The starting design is a 64-residue minibinder with two helices, both laid against its target, an HTH hxlR-type domain-containing protein from Bacteroidota. No binding measurements stand behind what follows: every structure and every outcome comes from structure prediction.

Target sequence: MRHTYHDIECCAAKVALDQISGKWKPIIIFHLSAGPRRFSELWREIPRVSKKVMLEQLRQLEAATLVERTVHNGFPPEVTYHLSGKGQQLAPILQQLEQWALTHIEGVVQIS

Starting binder sequence: SKKEQKKELIKKIIKLIKIWQELVNEIKEEAKSGGNKEMKKKEIKFLTSLIKILKKMVKALKSS

Predicted starting complex, target first:
């Protein structure tokens, strides 16, 4: 059965791209894949981005449920960001998309 | 329509490829200036893999 979800042009593909569409979002995801980070640690890794833009990118990733905040009670208080379960699944899905496209869309099968 | 949705998706993907390629170039220039060179190489590899996926999507969309 042919279903529009399986075509790259379908609404699901557009929705998925919209969740990571932003200059800085893939780099944020990349760094958080290595573990939780404080805002200052993330921002230090990506000095080209302003603080305001970085916070907005993080807010959008939170709204997409790809990133979560944890407030650590203590003195001083500490806030960290980490990938959600959904976010942790996204990186290997992107890698699988490349493999899937090589198998099905380009018509080229890699020699094993 | 499906044809219009495909054209809109292709345009969005091409724009994103350009934006992420610009970021790759910026990171490459920073790596030449020194600093965290190993981390920047990993960032470039990750972004380049995403760009590669997007380029394949455009090619598939145009040929369908």
């Amino acid at each position: 059965m042919r279903h529009t979800y399986h075509d790259i042009e379908c609404c699901a593909a557009k929705v998925a791209l919209d969740q990571i569409s932003g200059k800085w979002k893939p780099i944020i995801i990349f760094h958080l894949s290595a573990g939780p980070r404080r805002f200052s640690e993330l921002w230090r890794e990506i000095p080209r981005v302003s603080k305001k833009v970085m916070l907005e990118q993080l807010r959008q990733l939170e709204a997409a449920t790809l990133v979560e905040r944890t407030v650590h009670n203590g003195f001083p208080p500490e806030v960290t960001y980490h990938l959600s379960g959904k976010g942790q699944q996204l990186a290997p899905i992107l890698q699988q998309l490349e493999q899937w496209a090589l198998t099905h869309i380009e018509g080229v099968v890699q020699i094993s | 329509s499906k044809k219009e949705q495909k054209k809109e998706l292709i345009k969005k993907i091409i724009k994103l490829i350009k934006i992420w390629q610009e970021l790759v170039n910026e990171i490459k220039e920073e790596a030449k200036s020194g600093g965290n060179k190993e981390m920047k190489k990993k960032e470039i590899k990750f972004l380049t893999s995403l760009i590669k996926i997007l380029k394949k999507m455009v090619k598939a969309l145009k040929s369908s």

On the binder's first helix, Leu9, Ile13 and Leu16 rest on target Lys14, Leu17 and Ser21, respectively. Binder Trp20 lies against target Ile20 and Pro26, with Ile19 and Leu23 beside target Lys23. Three salt bridges run along this helix, from binder Lys12, Glu26 and Glu30 to target Asp18, Lys23 and Arg48.

On the second helix, Met39, Glu43, Phe46 and Leu47 cover a patch formed by target Pro26, Ile27, Phe30 and His31, while Ile53 reaches target Leu97. Each round mutates the binder and compares the result with the template, the best design so far.

Round 1 changes Lys2 to Thr and Lys12 to Asn, and the modelled interaction gets weaker. The variant has no reliable placement on the target, so its new contacts cannot be read. Lys2 has no lasting contact in the template, whereas Lys12 pairs with target Asp18. A shorter, neutral Asn cannot make that salt bridge, which is the likelier source of the loss. The template stays.

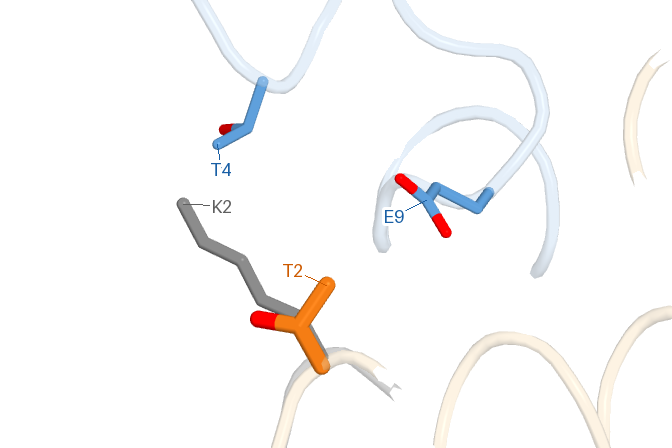
Lys2 to Thr, overlaid on the template's pose near target Thr4 and Glu9, with the old side chain gray, the new one orange and target residues blue. Dashes in these pictures mark polar contacts in a single prediction; only those that persist from model to model count as bonds in the text.

With Leu9 to Tyr and Glu26 to Arg, round 2 comes out behind in the prediction. The binding position becomes uncertain. Leu9 normally leans on target Lys14, and Tyr needs more room there. Arg26, meanwhile, would offer a positive charge to target Lys23 in place of a salt bridge partner. Either could be responsible, and neither is kept.

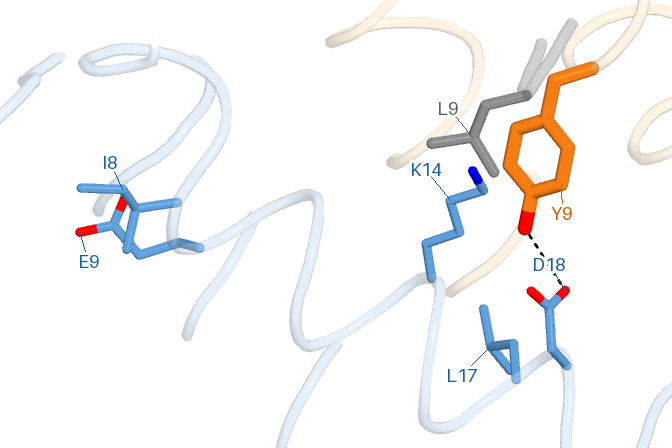
Leu9 to Tyr, with target Lys14, Leu17 and Asp18.

Round 3 combines Glu43 to Lys with Ala60 to Tyr; the modelled interaction gets much weaker. Glu43 does two jobs in the template, lying against target Ile27 and Phe30 and hydrogen bonding to His31. Lys reverses the charge and cannot accept a hydrogen bond, which may be why no clear pose emerges. Ala60 has no regular target contact, though the bulk of Tyr could add a problem of its own.

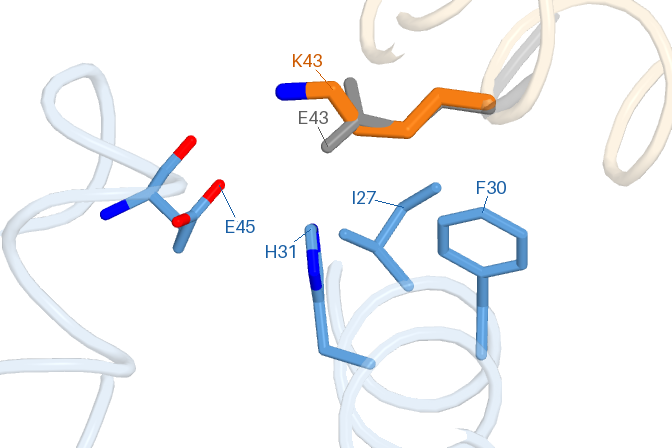
Glu43 to Lys, overlaid on the template's pose beside target Ile27, Phe30 and His31.

In round 4, Glu30 to Met and Glu43 to Leu put the variant far behind in the prediction. Both replace a carboxylate with a nonpolar group, and the model cannot settle on a placement. Met cannot form the salt bridge to target Arg48, nor Leu the hydrogen bond to target His31. Hydrophobic surface appears to be a poor substitute for at least one of these polar links.

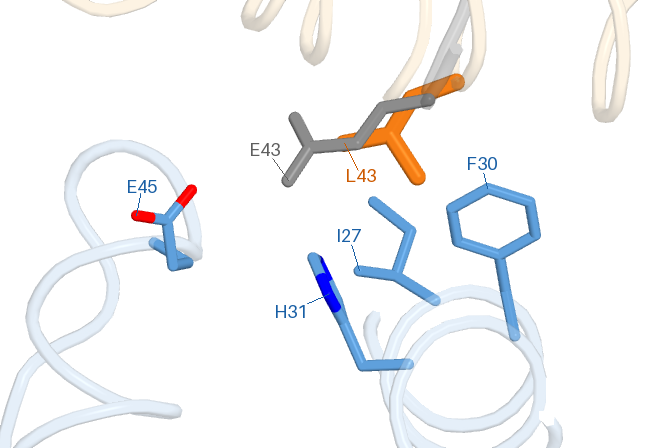
Glu43 to Leu, with target Ile27, Phe30 and His31.

Lys2 to Arg and Leu23 to Lys make up round 5, and the modelled interaction weakens sharply. No dependable pose remains. The first mutation is conservative and away from the contacts. The second affects a leucine nestled against target Lys23 and Trp24, so it plausibly spoils a nonpolar fit while bringing two positive charges together.

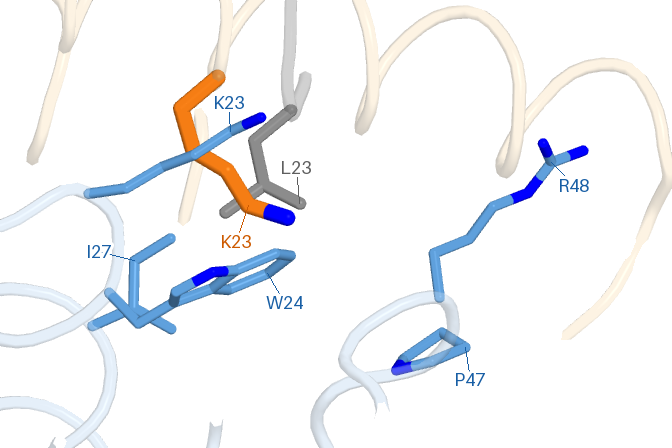
Binder Leu23 to Lys, with target Lys23, Trp24 and Arg48.

Round 6 tests Lys2 to Pro with Trp20 to Phe, which comes out well behind in the prediction. Besides covering target Ile20 and Pro26, Trp20 hydrogen bonds to the backbone of target Gly22. Phe is still aromatic, but it is smaller and lacks the indole NH. That could explain why the binder's position is now unresolved, although proline may also affect the start of the helix.

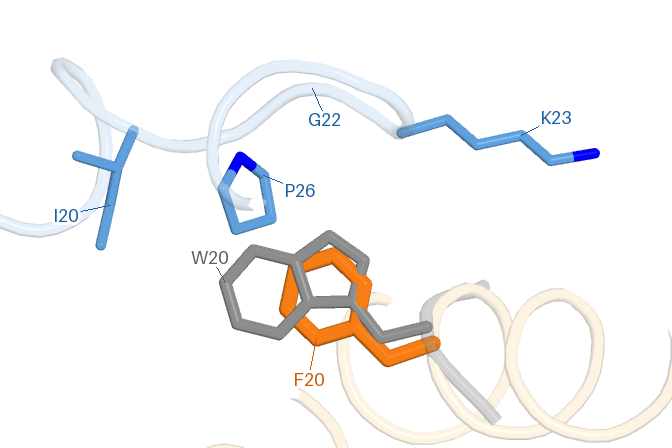
Trp20 to Phe, overlaid on the template's pose among target Ile20, Gly22 and Pro26.

The mutations in round 7 are Leu23 to Met and Leu50 to Ala, and the modelled interaction is much weaker. Both residues stay nonpolar, yet the complex is no longer well defined. Flexible Met may fit target Lys23 and Trp24 less snugly than branched Leu. Leu50 only grazes target Pro26 and Leu94, but shrinking it could leave a gap or loosen the binder's own core.

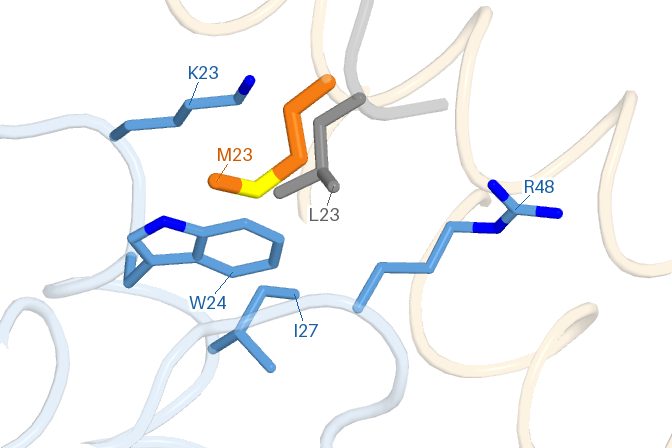
Binder Leu23 to Met, with target Lys23, Trp24 and Ile27.

Round 8 introduces Lys6 to Glu and Ser49 to Glu and falls far behind in the prediction. The old contacts say little here: Lys6 has no consistent partner, and Ser49 just brushes target Glu98. The variant gives no trustworthy pose to inspect. Repulsion between Glu49 and target Glu98 is one possibility, and the binder's overall shift toward negative charge is another.

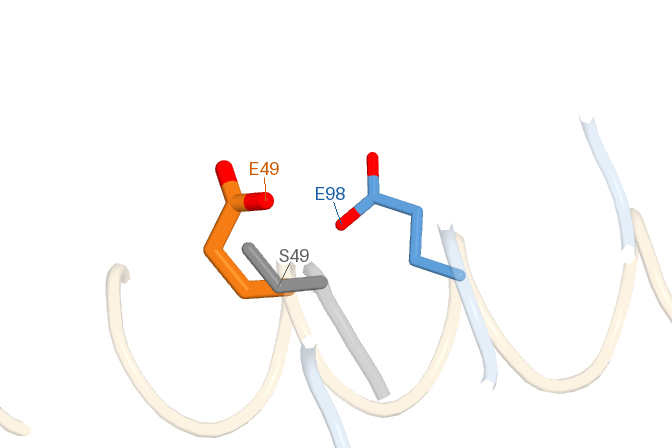
Ser49 to Glu, beside target Glu98.

When round 9 takes Trp20 to Asn and Glu30 to Phe, the modelled interaction gets far weaker. Asn can donate a hydrogen bond, but it has neither the reach nor the broad face that Trp presents to target Ile20 and Pro26. Phe30 gives up the charge pairing with target Arg48. With both interactions at risk, the uncertain docking cannot be assigned to one.

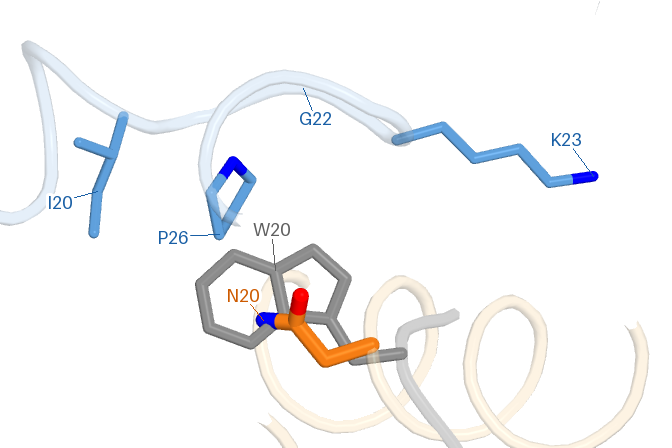
Trp20 to Asn, with target Ile20, Gly22 and Pro26.

Round 10 pairs Ile13 to Ala with Lys56 to Asn, and the modelled interaction gets stronger. Ala13 gives up the steady contact that Ile made with target Leu17, but binder Lys12 and Leu16 now both reach that residue. Perhaps the smaller side chain lets the helix settle closer. On the second helix, Asn56 rests against target Ile105, which Lys only skimmed, and Phe46 gains a contact with target Gln95. The credit cannot be divided, and both mutations enter the template.

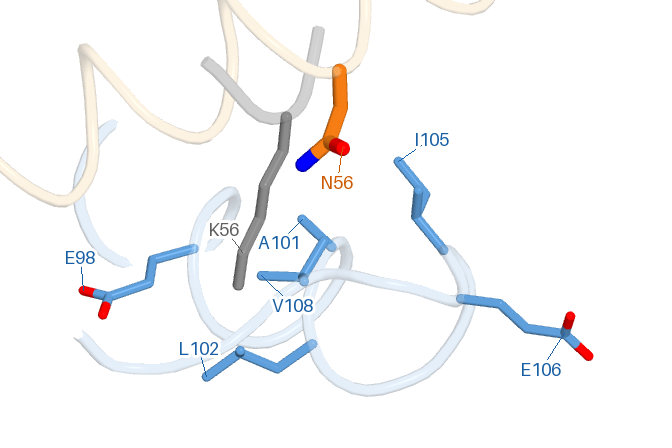
Lys56 to Asn, with target Glu98, Ala101, Leu102 and Ile105.

In round 11, Lys12 to Glu and Glu26 to Lys come out far behind the new template in the prediction. Each reverses the binder's half of a salt bridge, so Glu12 would face target Asp18 and Lys26 would face target Lys23. The net charge is unchanged, yet the binder finds no definite position. This suggests that where the charges sit matters.

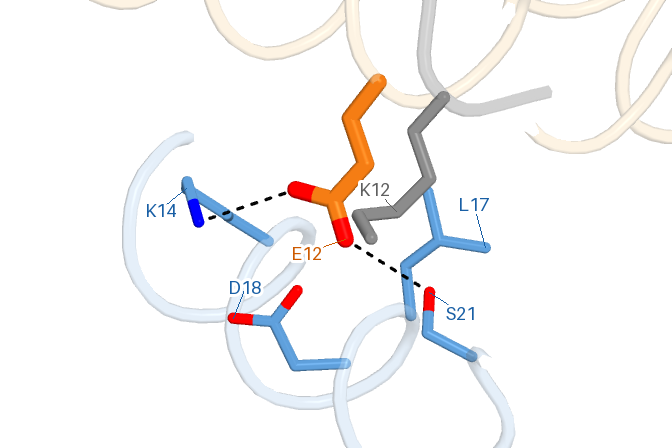
Lys12 to Glu, with target Lys14, Leu17 and Asp18.

Round 12 brings Leu16 to His and Phe46 to Met, and the modelled interaction weakens greatly. His16 keeps the contact with target Ser21 and adds a hydrogen bond to the backbone of Gly22, but loses Leu17. Met46 keeps target Pro26 and picks up Ile27, while losing Phe30, Leu94 and Gln95. Binder Trp20 also gains a hydrogen bond to the backbone of target Lys23. The added polar bonds apparently do not repay the lost packing.

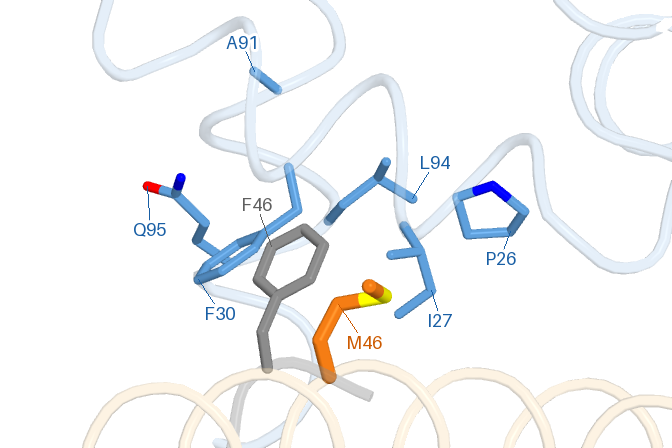
Phe46 to Met, with target Pro26, Ile27, Phe30, Leu94 and Gln95.

Gln5 to Phe and Ala13 to Asp, in round 13, leave the design about level in the prediction. The binder shifts, and position 5 trades target Cys10 for Thr4 and Ile8. Asp13 forms a salt bridge with target Lys14 but also sits near the like charge of Asp18. Binder Lys12 loses both its bridge to Asp18 and its contact with Leu17, while Leu9, Leu16 and Met57 find new partners. Gains and losses seem to cancel, and the template is unchanged.

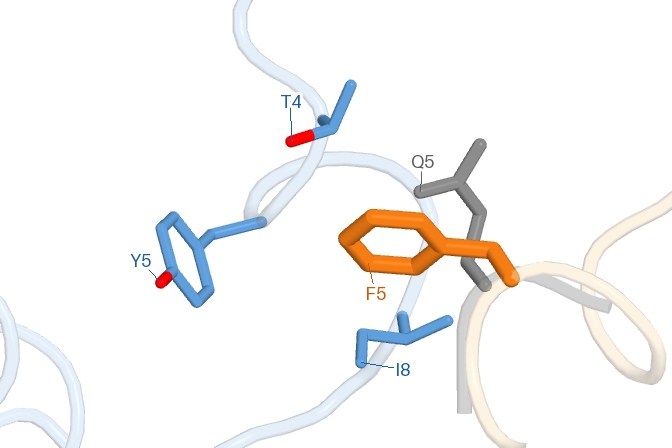
Gln5 to Phe near target Thr4, Tyr5 and Ile8, with the old binder overlaid on the new pose.

Round 14 changes Ser49 to Lys and Ser63 to Ala, and the variant comes out ahead in the prediction. Ser49 lay against target Glu98, whereas Lys49 holds no steady contact, and Ala63 only lightly meets target Ile105. The pose moves, with binder Ile53 gaining target Leu94 as Phe46 lets go of Leu94 and Gln95. These contacts do not clearly explain the gain. Positive charge in the neighborhood of Glu98 might help, consistent with round 8, and both new residues favor helices more than Ser does. Both are carried forward.

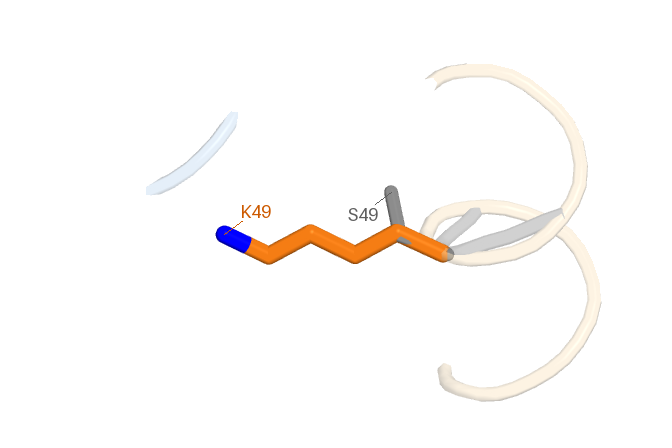
Ser49 to Lys, with the old binder overlaid on the new pose and no target residue close enough to draw.

With Glu26 to Lys and Leu47 to Phe in round 15, the modelled interaction gets much weaker. The placement is again in doubt. Lys26 replaces attraction to target Lys23 with likely repulsion, and Phe may be too large for the space Leu47 fills against target Pro26 and Ile27.

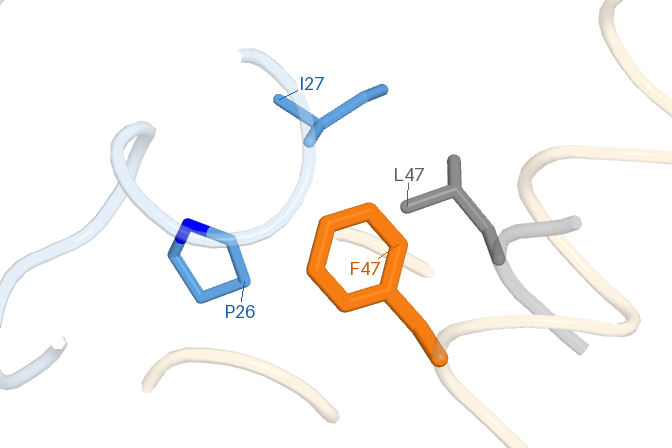
Leu47 to Phe, with target Pro26 and Ile27.

Round 16, Ser1 to Arg with Glu26 to Ala, lands far behind in the prediction. No convincing pose is found. Ser1 sits at the chain's tip without a stable target contact, so suspicion falls on position 26. Ala introduces no opposing charge, which suggests that simply losing the salt bridge to target Lys23 is costly.

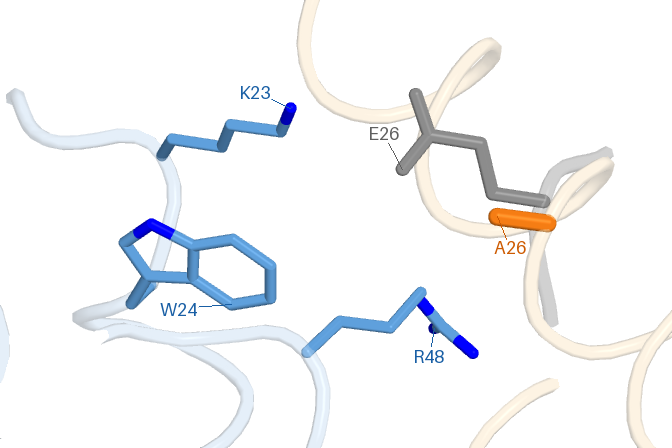
Glu26 to Ala, with target Lys23, Trp24 and Arg48.

For round 17, Lys12 to Arg and Ala13 to Leu make the modelled interaction considerably weaker. Arg12 keeps the bridge to target Asp18, but moves from Leu17 to lie against the positively charged Lys14. Leu13 sits firmly on target Leu17, which Ala scarcely reached, while binder Leu54 loses Leu17 and Glu8 loses Lys14. Bulk at position 13 may crowd out other contacts, as round 10 suggested, though charge repulsion could contribute too.

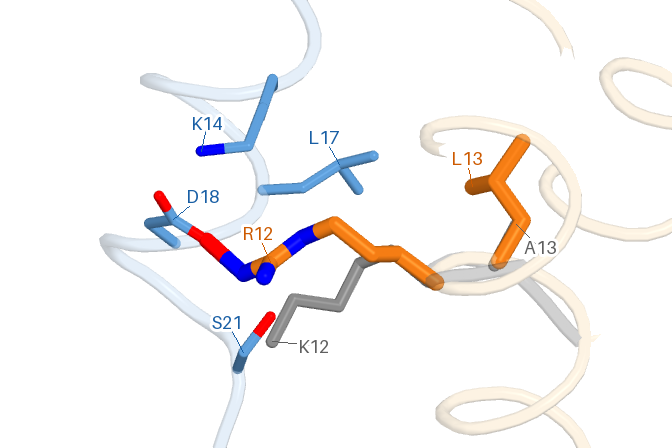
Lys12 to Arg and Ala13 to Leu by target Lys14, Leu17 and Asp18, with the old binder overlaid on the new pose.

Round 18 makes the mutations Trp20 to Met and Glu43 to Leu, and comes out a long way behind in the prediction. Neither new side chain can reproduce the old hydrogen bond, from Trp20 to the target's Gly22 backbone or from Glu43 to target His31. Met also offers less surface to target Ile20, Lys23 and Pro26. The model gives no secure placement, and the template stands.

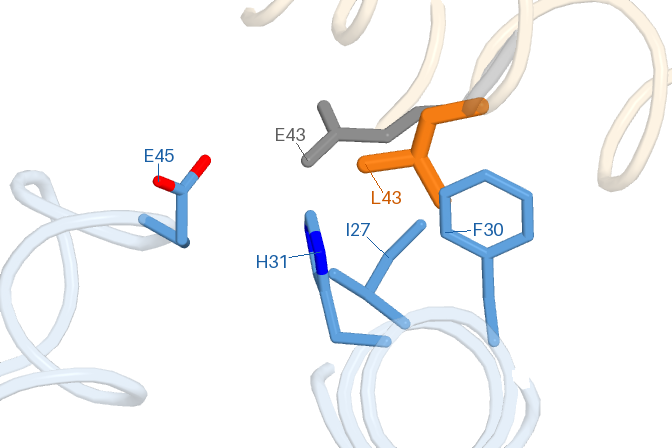
Glu43 to Leu, overlaid on the template's pose near target Ile27, Phe30 and His31.

The best design overall is that of round 14, which comes out far ahead of the start in the prediction and has a confidently modelled interface. It carries Ile13 to Ala, Ser49 to Lys, Lys56 to Asn and Ser63 to Ala.

Final binder sequence: SKKEQKKELIKKAIKLIKIWQELVNEIKEEAKSGGNKEMKKKEIKFLTKLIKILKNMVKALKAS

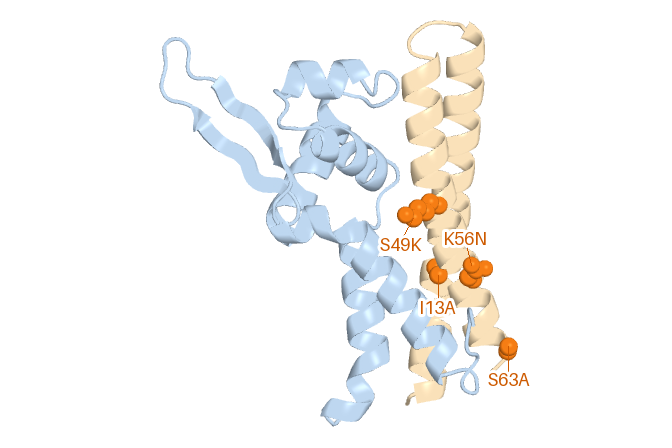
The final complex, with the target pale blue, the binder pale orange and side chains that differ from the start as orange spheres.

Because every mutation came with a partner, the lessons about single positions remain inferences. The predictions favor a binder with Trp20 against target Ile20 and Pro26 and bonded to the Gly22 backbone, and an aromatic Phe46 over target Pro26 and Phe30. Around them, they favor leucines at binder positions 16, 23, 47 and 50. The polar partners worth keeping are Lys12 for target Asp18, Glu26 for Lys23, Glu30 for Arg48 and Glu43 for His31.

The best model also has a small residue at binder position 13, Lys at 49, Ala at 63 and an Asn56 that hydrogen bonds to target Glu98. The predictions argue against reversing or removing the paired charges, replacing the large aromatics with smaller residues, adding hydrophobic bulk at positions 13 and 47, or placing an acid at 49 near target Glu98.